# Fitting a nanobody to a TIGR03067 domain

The chemical problem here is to cover a surface where charged and hydrophobic groups sit side by side. The target, a TIGR03067 domain-containing protein from Planctomycetaceae, presents arginines, aspartates and nonpolar side chains across its strands and loops. A binder must cover the nonpolar patches without leaving buried charges unpaired.

Target sequence: MLLAALAGLLAISWPLEATETDLTRVTGTWSIDSATVDVHRTDVLPYKNYLVRIDGNIVRIEKPDSGLPVATFGLRLRPGRKLDDPIQFDLYDADNKHVYQGIYRLNGAQLELAVAPFGKTAVDDNRPKDFRPRAGQGITLVRLHWVRG

Starting nanobody (VHH): QVQLVESGGGLVQAGGSLRLSCAASRRLSSNYIIAWFRQAPGKEREFVAKIESRGGTTTYGDSVKGRFTISRDKGKNTVYLQMDSLKPEDTAVYYCAAEAYDPGSDYPSFKYYWGQGTQVTVSS

Structure prediction before any mutation:
Amino acid sequence: MLLAALAGLLAISWPLEATETDLTRVTGTWSIDSATVDVHRTDVLPYKNYLVRIDGNIVRIEKPDSGLPVATFGLRLRPGRKLDDPIQFDLYDADNKHVYQGIYRLNGAQLELAVAPFGKTAVDDNRPKDFRPRAGQGITLVRLHWVRG
Amino acid sequence: QVQLVESGGGLVQAGGSLRLSCAASRRLSSNYIIAWFRQAPGKEREFVAKIESRGGTTTYGDSVKGRFTISRDKGKNTVYLQMDSLKPEDTAVYYCAAEAYDPGSDYPSFKYYWGQGTQVTVSS
């Protein structure tokens, strides 16, 4: 009975394989190309030297020649089971007080994020549904390009 | 929860060397950063060097590059700052700081820890 239950868990490992593959594809160093909050493009030129490092379950925002990261987030991916669904992620800030719900997609060396304003818990469903700019929701759309592994 | 204790400071002649140690009270997670900062009287805190647990990557401030070396003891919770070719301008209180994952949470939680500092004085 216990061994049969464990074999059943291994049979479900396919979603875990997809999650690991997705994490491997986003792991690395990215540079910001553009950002939009609601429908307004944000000038990213002041941040041209900042890097977004994704390393396992951690995202670090780094300024060159700085000591500690500007910001650090815990990362959790939630792969979708439907073919057309965007991959979901959650970011947790360093003080454990905020969760940022998002979706992402990859197109070659380009990464696109849609991130909602923070919620109090991961159960608040503020998750963006697509990558279209929309007024009044506070959703941030970010485009990034691959720099290195 | 984590305490950082600096040691190895003191008085040294210009051109001399010192080695600072930063000891953590417990093992940090597998994805941490330990950094050295310094602050001279009347000046802003300055980044000196850091080491990242992943890959052992090191980074140095421009004013110390080529003279200082940061390293860690993988068998111990200790990071070292080897300071060579010391100058009077290196006189400061040196602080160890860390960004580390807090394993006591159901979701990722990062905390920043600071040591109390150790005085380094370089005489001309």

Residues are numbered sequentially along each chain. All structures and outcomes are computed predictions rather than measurements. Each step is compared with the reference, the best design up to that point.

## Step 1: Along CDR3

In P108->R/S109->G/Y112->G, binder P108 grazes target G74 and D93, S109 grazes target A94, and Y112 rests on target L68. Predicted binding is far weaker, with no reliable pose. Trading a proline for arginine while adding two glycines may loosen CDR3 too much.

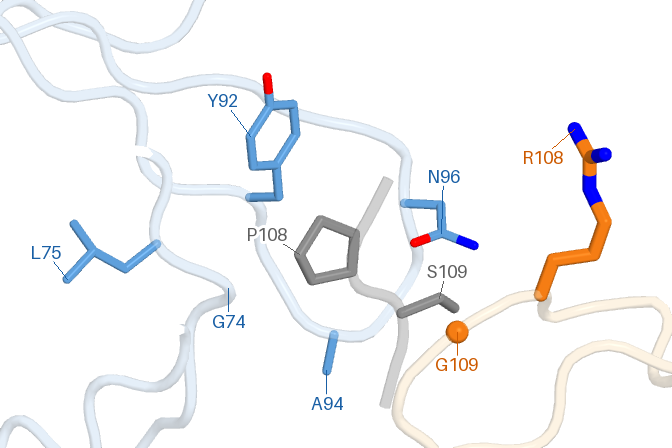
P108->R/S109->G near target G74, Y92 and A94, with old side chains gray, new ones orange and target residues blue. In every panel, a dashed line is a polar contact in that particular model; the text counts only contacts that most of the models share.

## Step 2: An acid and a ring

E52->D/Y107->F alters a CDR2 salt bridge to target R53, near the like-charged target E62, and a CDR3 ring lying against target Y92. The model predicts much weaker binding and cannot place the nanobody confidently. The shorter aspartate may fall short of the arginine, though the lost hydroxyl could also matter.

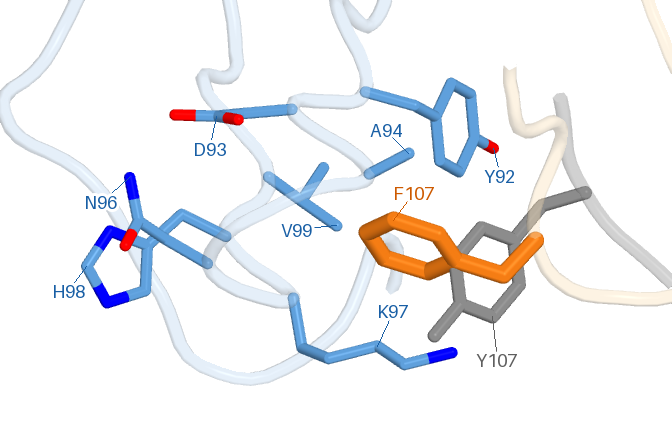
Y107->F near target Y92, K97 and V99.

## Step 3: Neighbors in CDR3

S109->Q/F110->L replaces a serine brushing target A94 and a phenylalanine covering target I58, T72 and A94. Predicted binding becomes far weaker, and the pose is uncertain. Leucine is hydrophobic too, but may cover the strands less well than a flat ring.

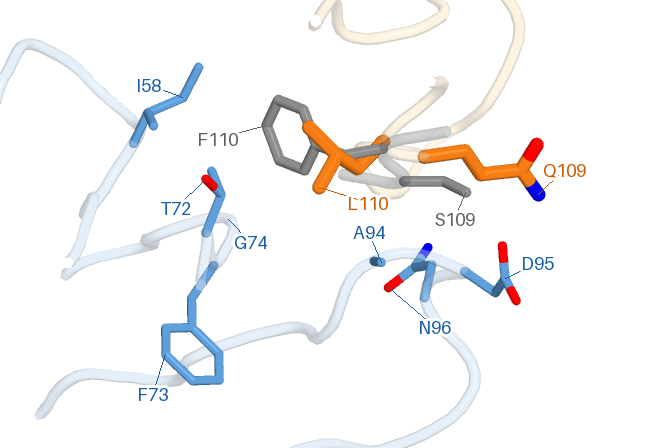
S109->Q/F110->L near target I58, T72 and A94.

## Step 4: Around target T72

E99->T/F110->P changes the same ring and a CDR3 glutamate that pairs with target R60, contacts target P69 and hydrogen-bonds to target T72. No dependable complex emerges, and predicted binding is much weaker. Both replacements are smaller, plausibly leaving T72 poorly covered.

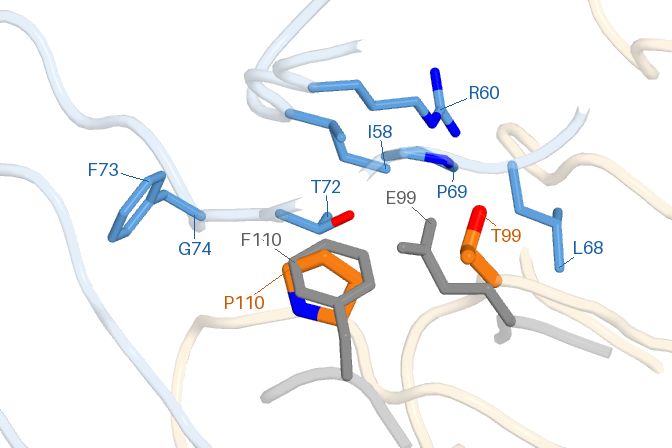
E99->T/F110->P near target I58, R60, P69 and T72.

## Step 5: Around target I58

N31->S/F110->M changes two residues touching target I58. Binder N31, in CDR1, also hydrogen-bonds to target R60 through side chain and backbone. The pair gives far weaker predicted binding and no settled pose. Flexible methionine may be a poor substitute for the ring, but its effect is not isolated.

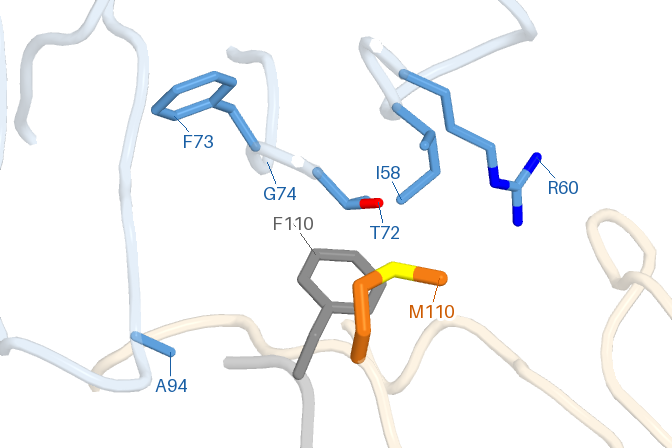
F110->M near target I58, R60 and T72.

## Step 6: Aromatics in CDR1 and CDR3

Y32->R/F110->Y replaces a tyrosine with no steady target contact and adds a hydroxyl to the ring on target I58, T72 and A94. Binding is predicted to be much weaker, without a trustworthy pose. The hydroxyl may not fit, or the arginine may disturb CDR1.

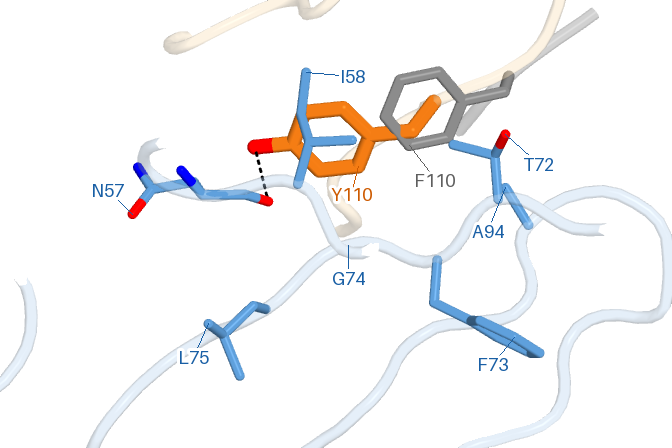
F110->Y near target I58, T72 and G74.

## Step 7: Across the CDRs

N31->I/E52->D/S105->R changes the binder's partners for target R60 and R53, plus a CDR3 serine with no steady contact. Predicted binding is far weaker, and placement is unreliable. E52->D is shared with step 2, making the shortened acid a suspect.

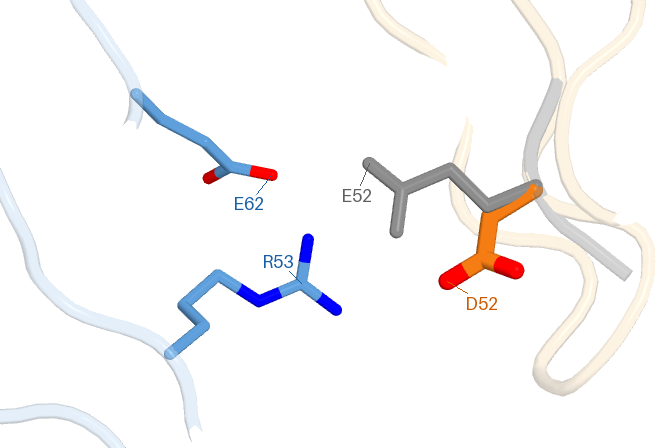
E52->D near target R53 and E62.

## Step 8: Facing the arginines

N31->D/E52->W again changes the residues facing target R60 and R53. The result is much weaker predicted binding with no clear pose. Tryptophan cannot form the R53 salt bridge, and the new acid at position 31 apparently does not compensate.

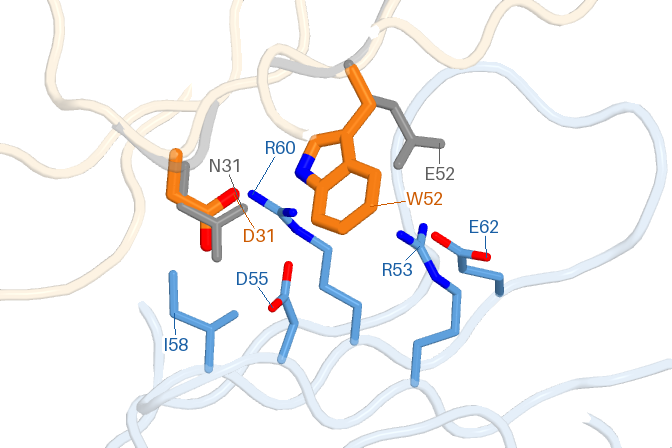
N31->D/E52->W near target R53, I58, R60 and E62.

## Step 9: Around target R60

N31->G/E99->N/D106->P changes both binder residues that make polar bonds to target R60, along with a CDR3 aspartate that has no steady contact. Predicted binding is stronger, and this design becomes the reference.

G31 keeps the backbone hydrogen bond to target R60. N99 replaces the salt bridge with a hydrogen bond and retains the contacts with target P69 and T72. P106 has no steady contact either, but binder S109 now packs against target A94 and Y112 bonds to target T72. A neutral amide may be cheaper to bury than an acid, and proline may steady the loop; neither can be credited alone.

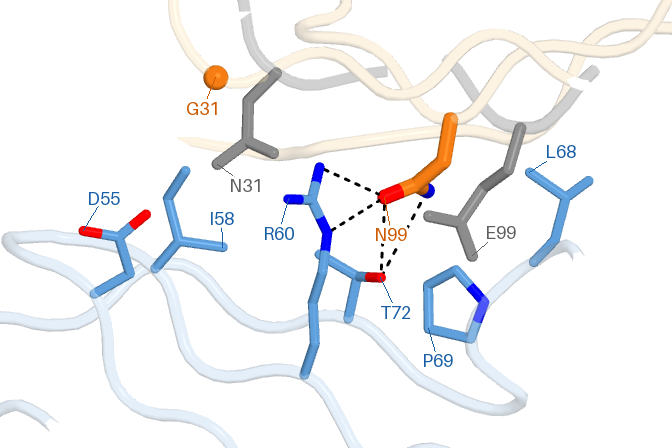
N31->G/E99->N near target I58, R60, P69 and T72.

## Step 10: An arginine and two tyrosines

In R54->Q/Y107->L/Y112->I, the CDR2 arginine forms a salt bridge with target D55, bonds to its backbone and to target N57, and touches target I58. Y107 lies on target Y92. Y112 covers target L68 and P69, hydrogen-bonding to T72 and the P69 and A71 backbone. Predicted binding is weaker.

Q54 only skims target D55, L107 still meets Y92, and I112 keeps just L68. Binder W114 gains target L68, while I33 loses target P69. Losing the arginine's polar network is a likely cost.

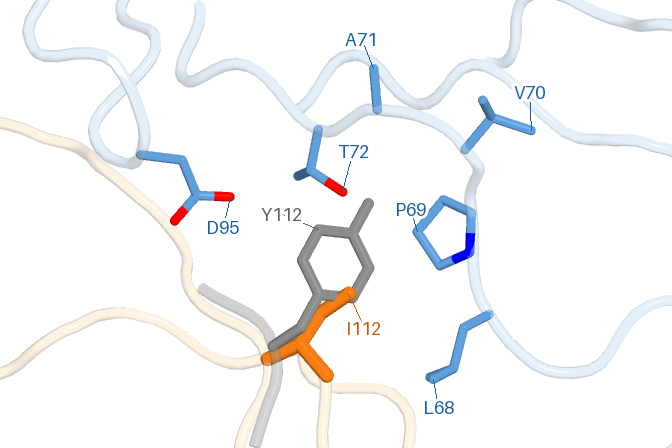
Y112->I near target L68, P69, A71 and T72.

## Step 11: A lysine and two rings

K50->L/Y107->I/F110->L replaces a CDR2 lysine bonded to the target G67 backbone and the rings on target Y92 and on I58 and T72. The prediction is far weaker binding, with no credible pose. Removing a hydrogen-bond donor and two flat surfaces together may leave too little to hold the nanobody.

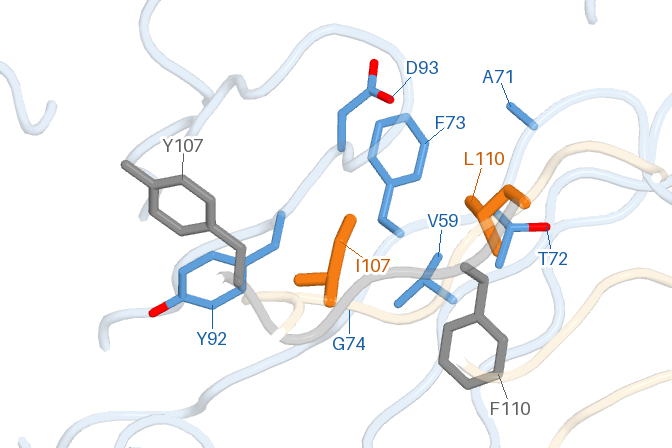
Y107->I/F110->L near target T72, G74 and Y92.

## Step 12: Charges and a proline

E52->Q/Y101->E/P108->L changes the partner of target R53, a CDR3 tyrosine without steady contact, and a proline now resting on target Y92. Predicted binding is much weaker and the pose unresolved. Glutamine keeps glutamate's length without its charge, suggesting that charge matters, although the CDR3 mutations cloud the comparison.

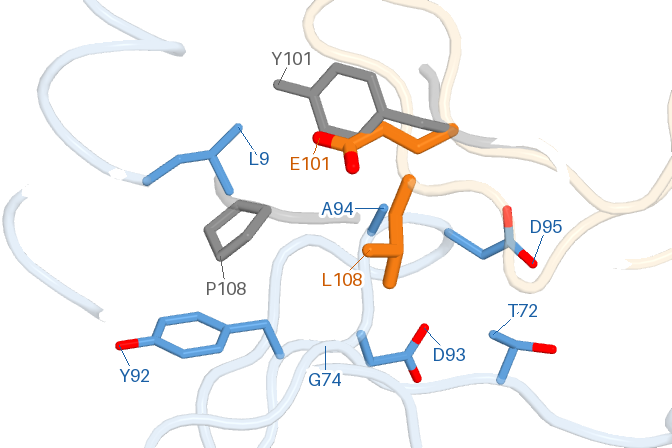
Y101->E/P108->L near target G74, Y92 and A94.

## Step 13: Nonpolar contacts in CDR1 and CDR3

I33->Q/P108->M replaces an isoleucine lying against target R60, L68 and P69, and the proline on target Y92. Binding is predicted to be weaker. Q33 retains only R60, while M108 contacts target N57 and G74 instead of Y92. Both positions give up hydrophobic partners, which probably contributes.

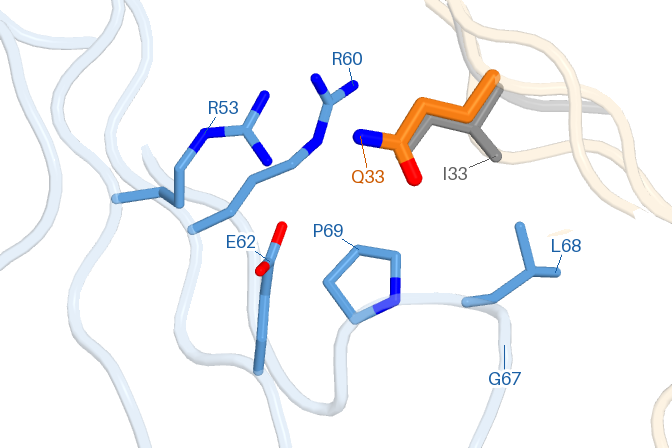
I33->Q near target R60, L68 and P69.

## Step 14: Neighbors in CDR1

Y32->A/I33->L changes a tyrosine that just brushes target R60 and the isoleucine on target R60, L68 and P69. Far weaker predicted binding follows, with no firm pose. The slim contacts of Y32 explain little; its ring may support CDR1, or isoleucine's branching may matter.

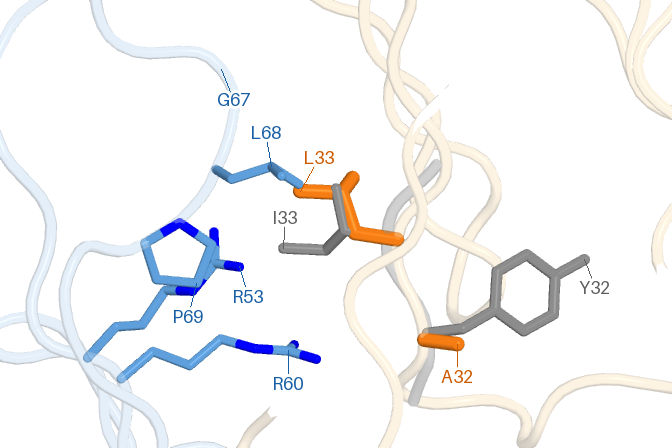
Y32->A/I33->L near target R60, L68 and P69.

## Step 15: Lysines and a serine

Y32->K/N99->K/F110->S replaces the tyrosine near target R60, the amide bonded to target R60 and T72, and the ring on target I58 and T72. Predicted binding is far weaker, and no pose is convincing. The lysines may repel R60, while serine offers little hydrophobic cover.

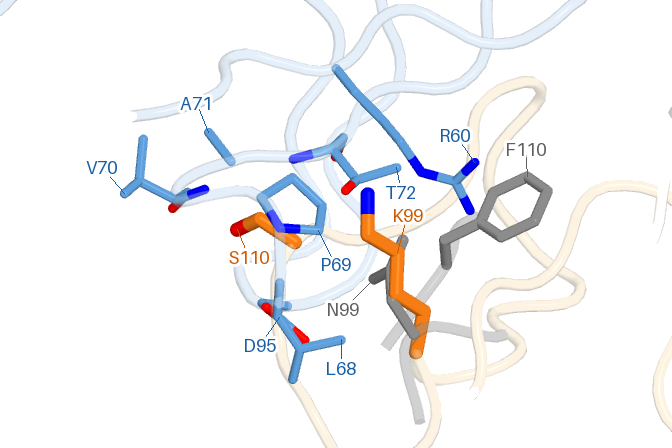
N99->K/F110->S near target R60, P69 and T72.

## Step 16: The end of CDR3

S109->G/Y112->I changes the serine on target A94 and the tyrosine that covers target L68 and P69 and bonds to P69, A71 and T72. Predicted binding is stronger, making this the new reference.

G109 lightly touches target G74, Y92 and A94. I112 keeps only target L68, which framework W114 now also contacts. Binder Y107 gains target K97, while I33 loses target P69. Glycine may let CDR3 settle differently, offsetting the lost hydrogen bonds. Each mutation appeared earlier in a weaker design (steps 1 and 10), so the accompanying changes matter.

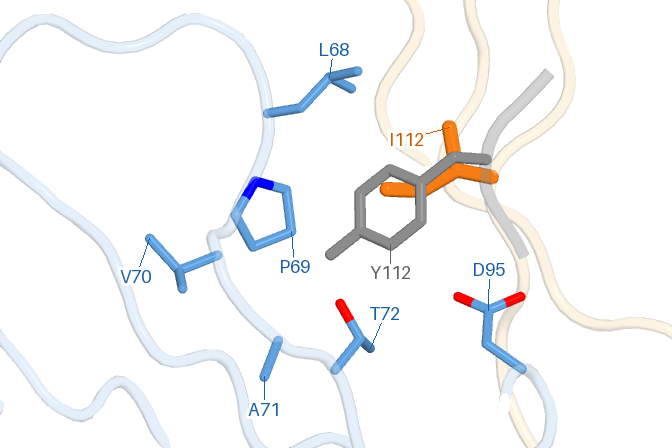
Y112->I near target L68, P69, A71 and T72.

## Step 17: Hydrophobic side chains in each CDR

S30->I/R54->M/G109->V replaces a serine grazing target I58, the arginine bonded to target D55 and N57, and the glycine near target G74, Y92 and A94. Predicted binding is much weaker, with no reliable placement. Methionine cannot make the arginine's salt bridge, and valine may constrain CDR3.

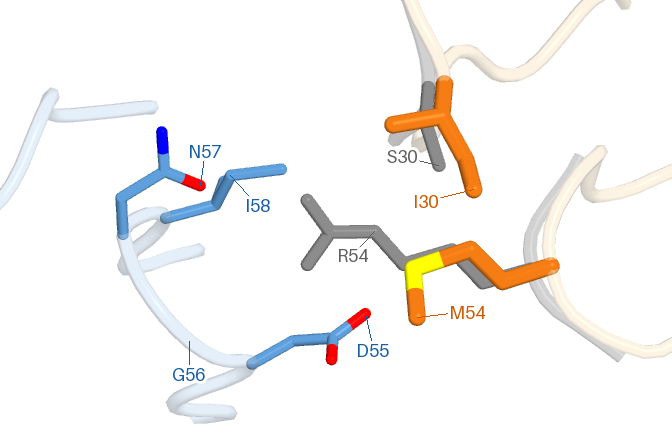
S30->I/R54->M near target D55, N57 and I58.

## What this target wants

The best design comes from step 16 and carries N31->G/E99->N/D106->P/S109->G/Y112->I. Its predicted binding is far stronger than the start's, with moderate confidence in the interface.

Final nanobody: QVQLVESGGGLVQAGGSLRLSCAASRRLSSGYIIAWFRQAPGKEREFVAKIESRGGTTTYGDSVKGRFTISRDKGKNTVYLQMDSLKPEDTAVYYCAANAYDPGSPYPGFKIYWGQGTQVTVSS

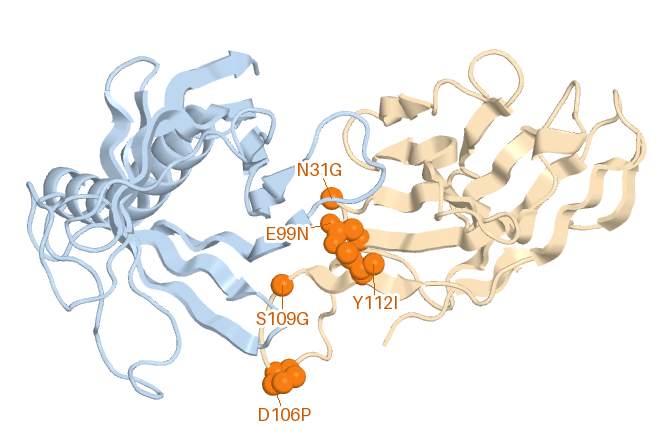
The final complex, with the target pale blue, the binder pale orange and side chains differing from the start as orange spheres.

No step tests a lone mutation, so these preferences are inferred. The predictions favor complementary charges in CDR2: E52 for target R53 and R54 for target D55. At target R60 they favor neutral partners, the G31 backbone and the N99 amide, which also bonds to target T72.

For packing, they favor binder F110 on target I58 and T72, I33 against target R60, and Y107 and P108 on the target's Y92, K97 and V99 patch. Binder F37, F47, K50, I112 and W114 surround the target's G67 and L68 loop, while K111 rests on target A94 and D95. Proline at 106 and glycine at 109 may help shape CDR3.

Avoid shortening or neutralizing E52, removing the charge of R54, or replacing F110, Y32 or I33. Every design with such a change has weaker predicted binding, even when the substitution looks conservative.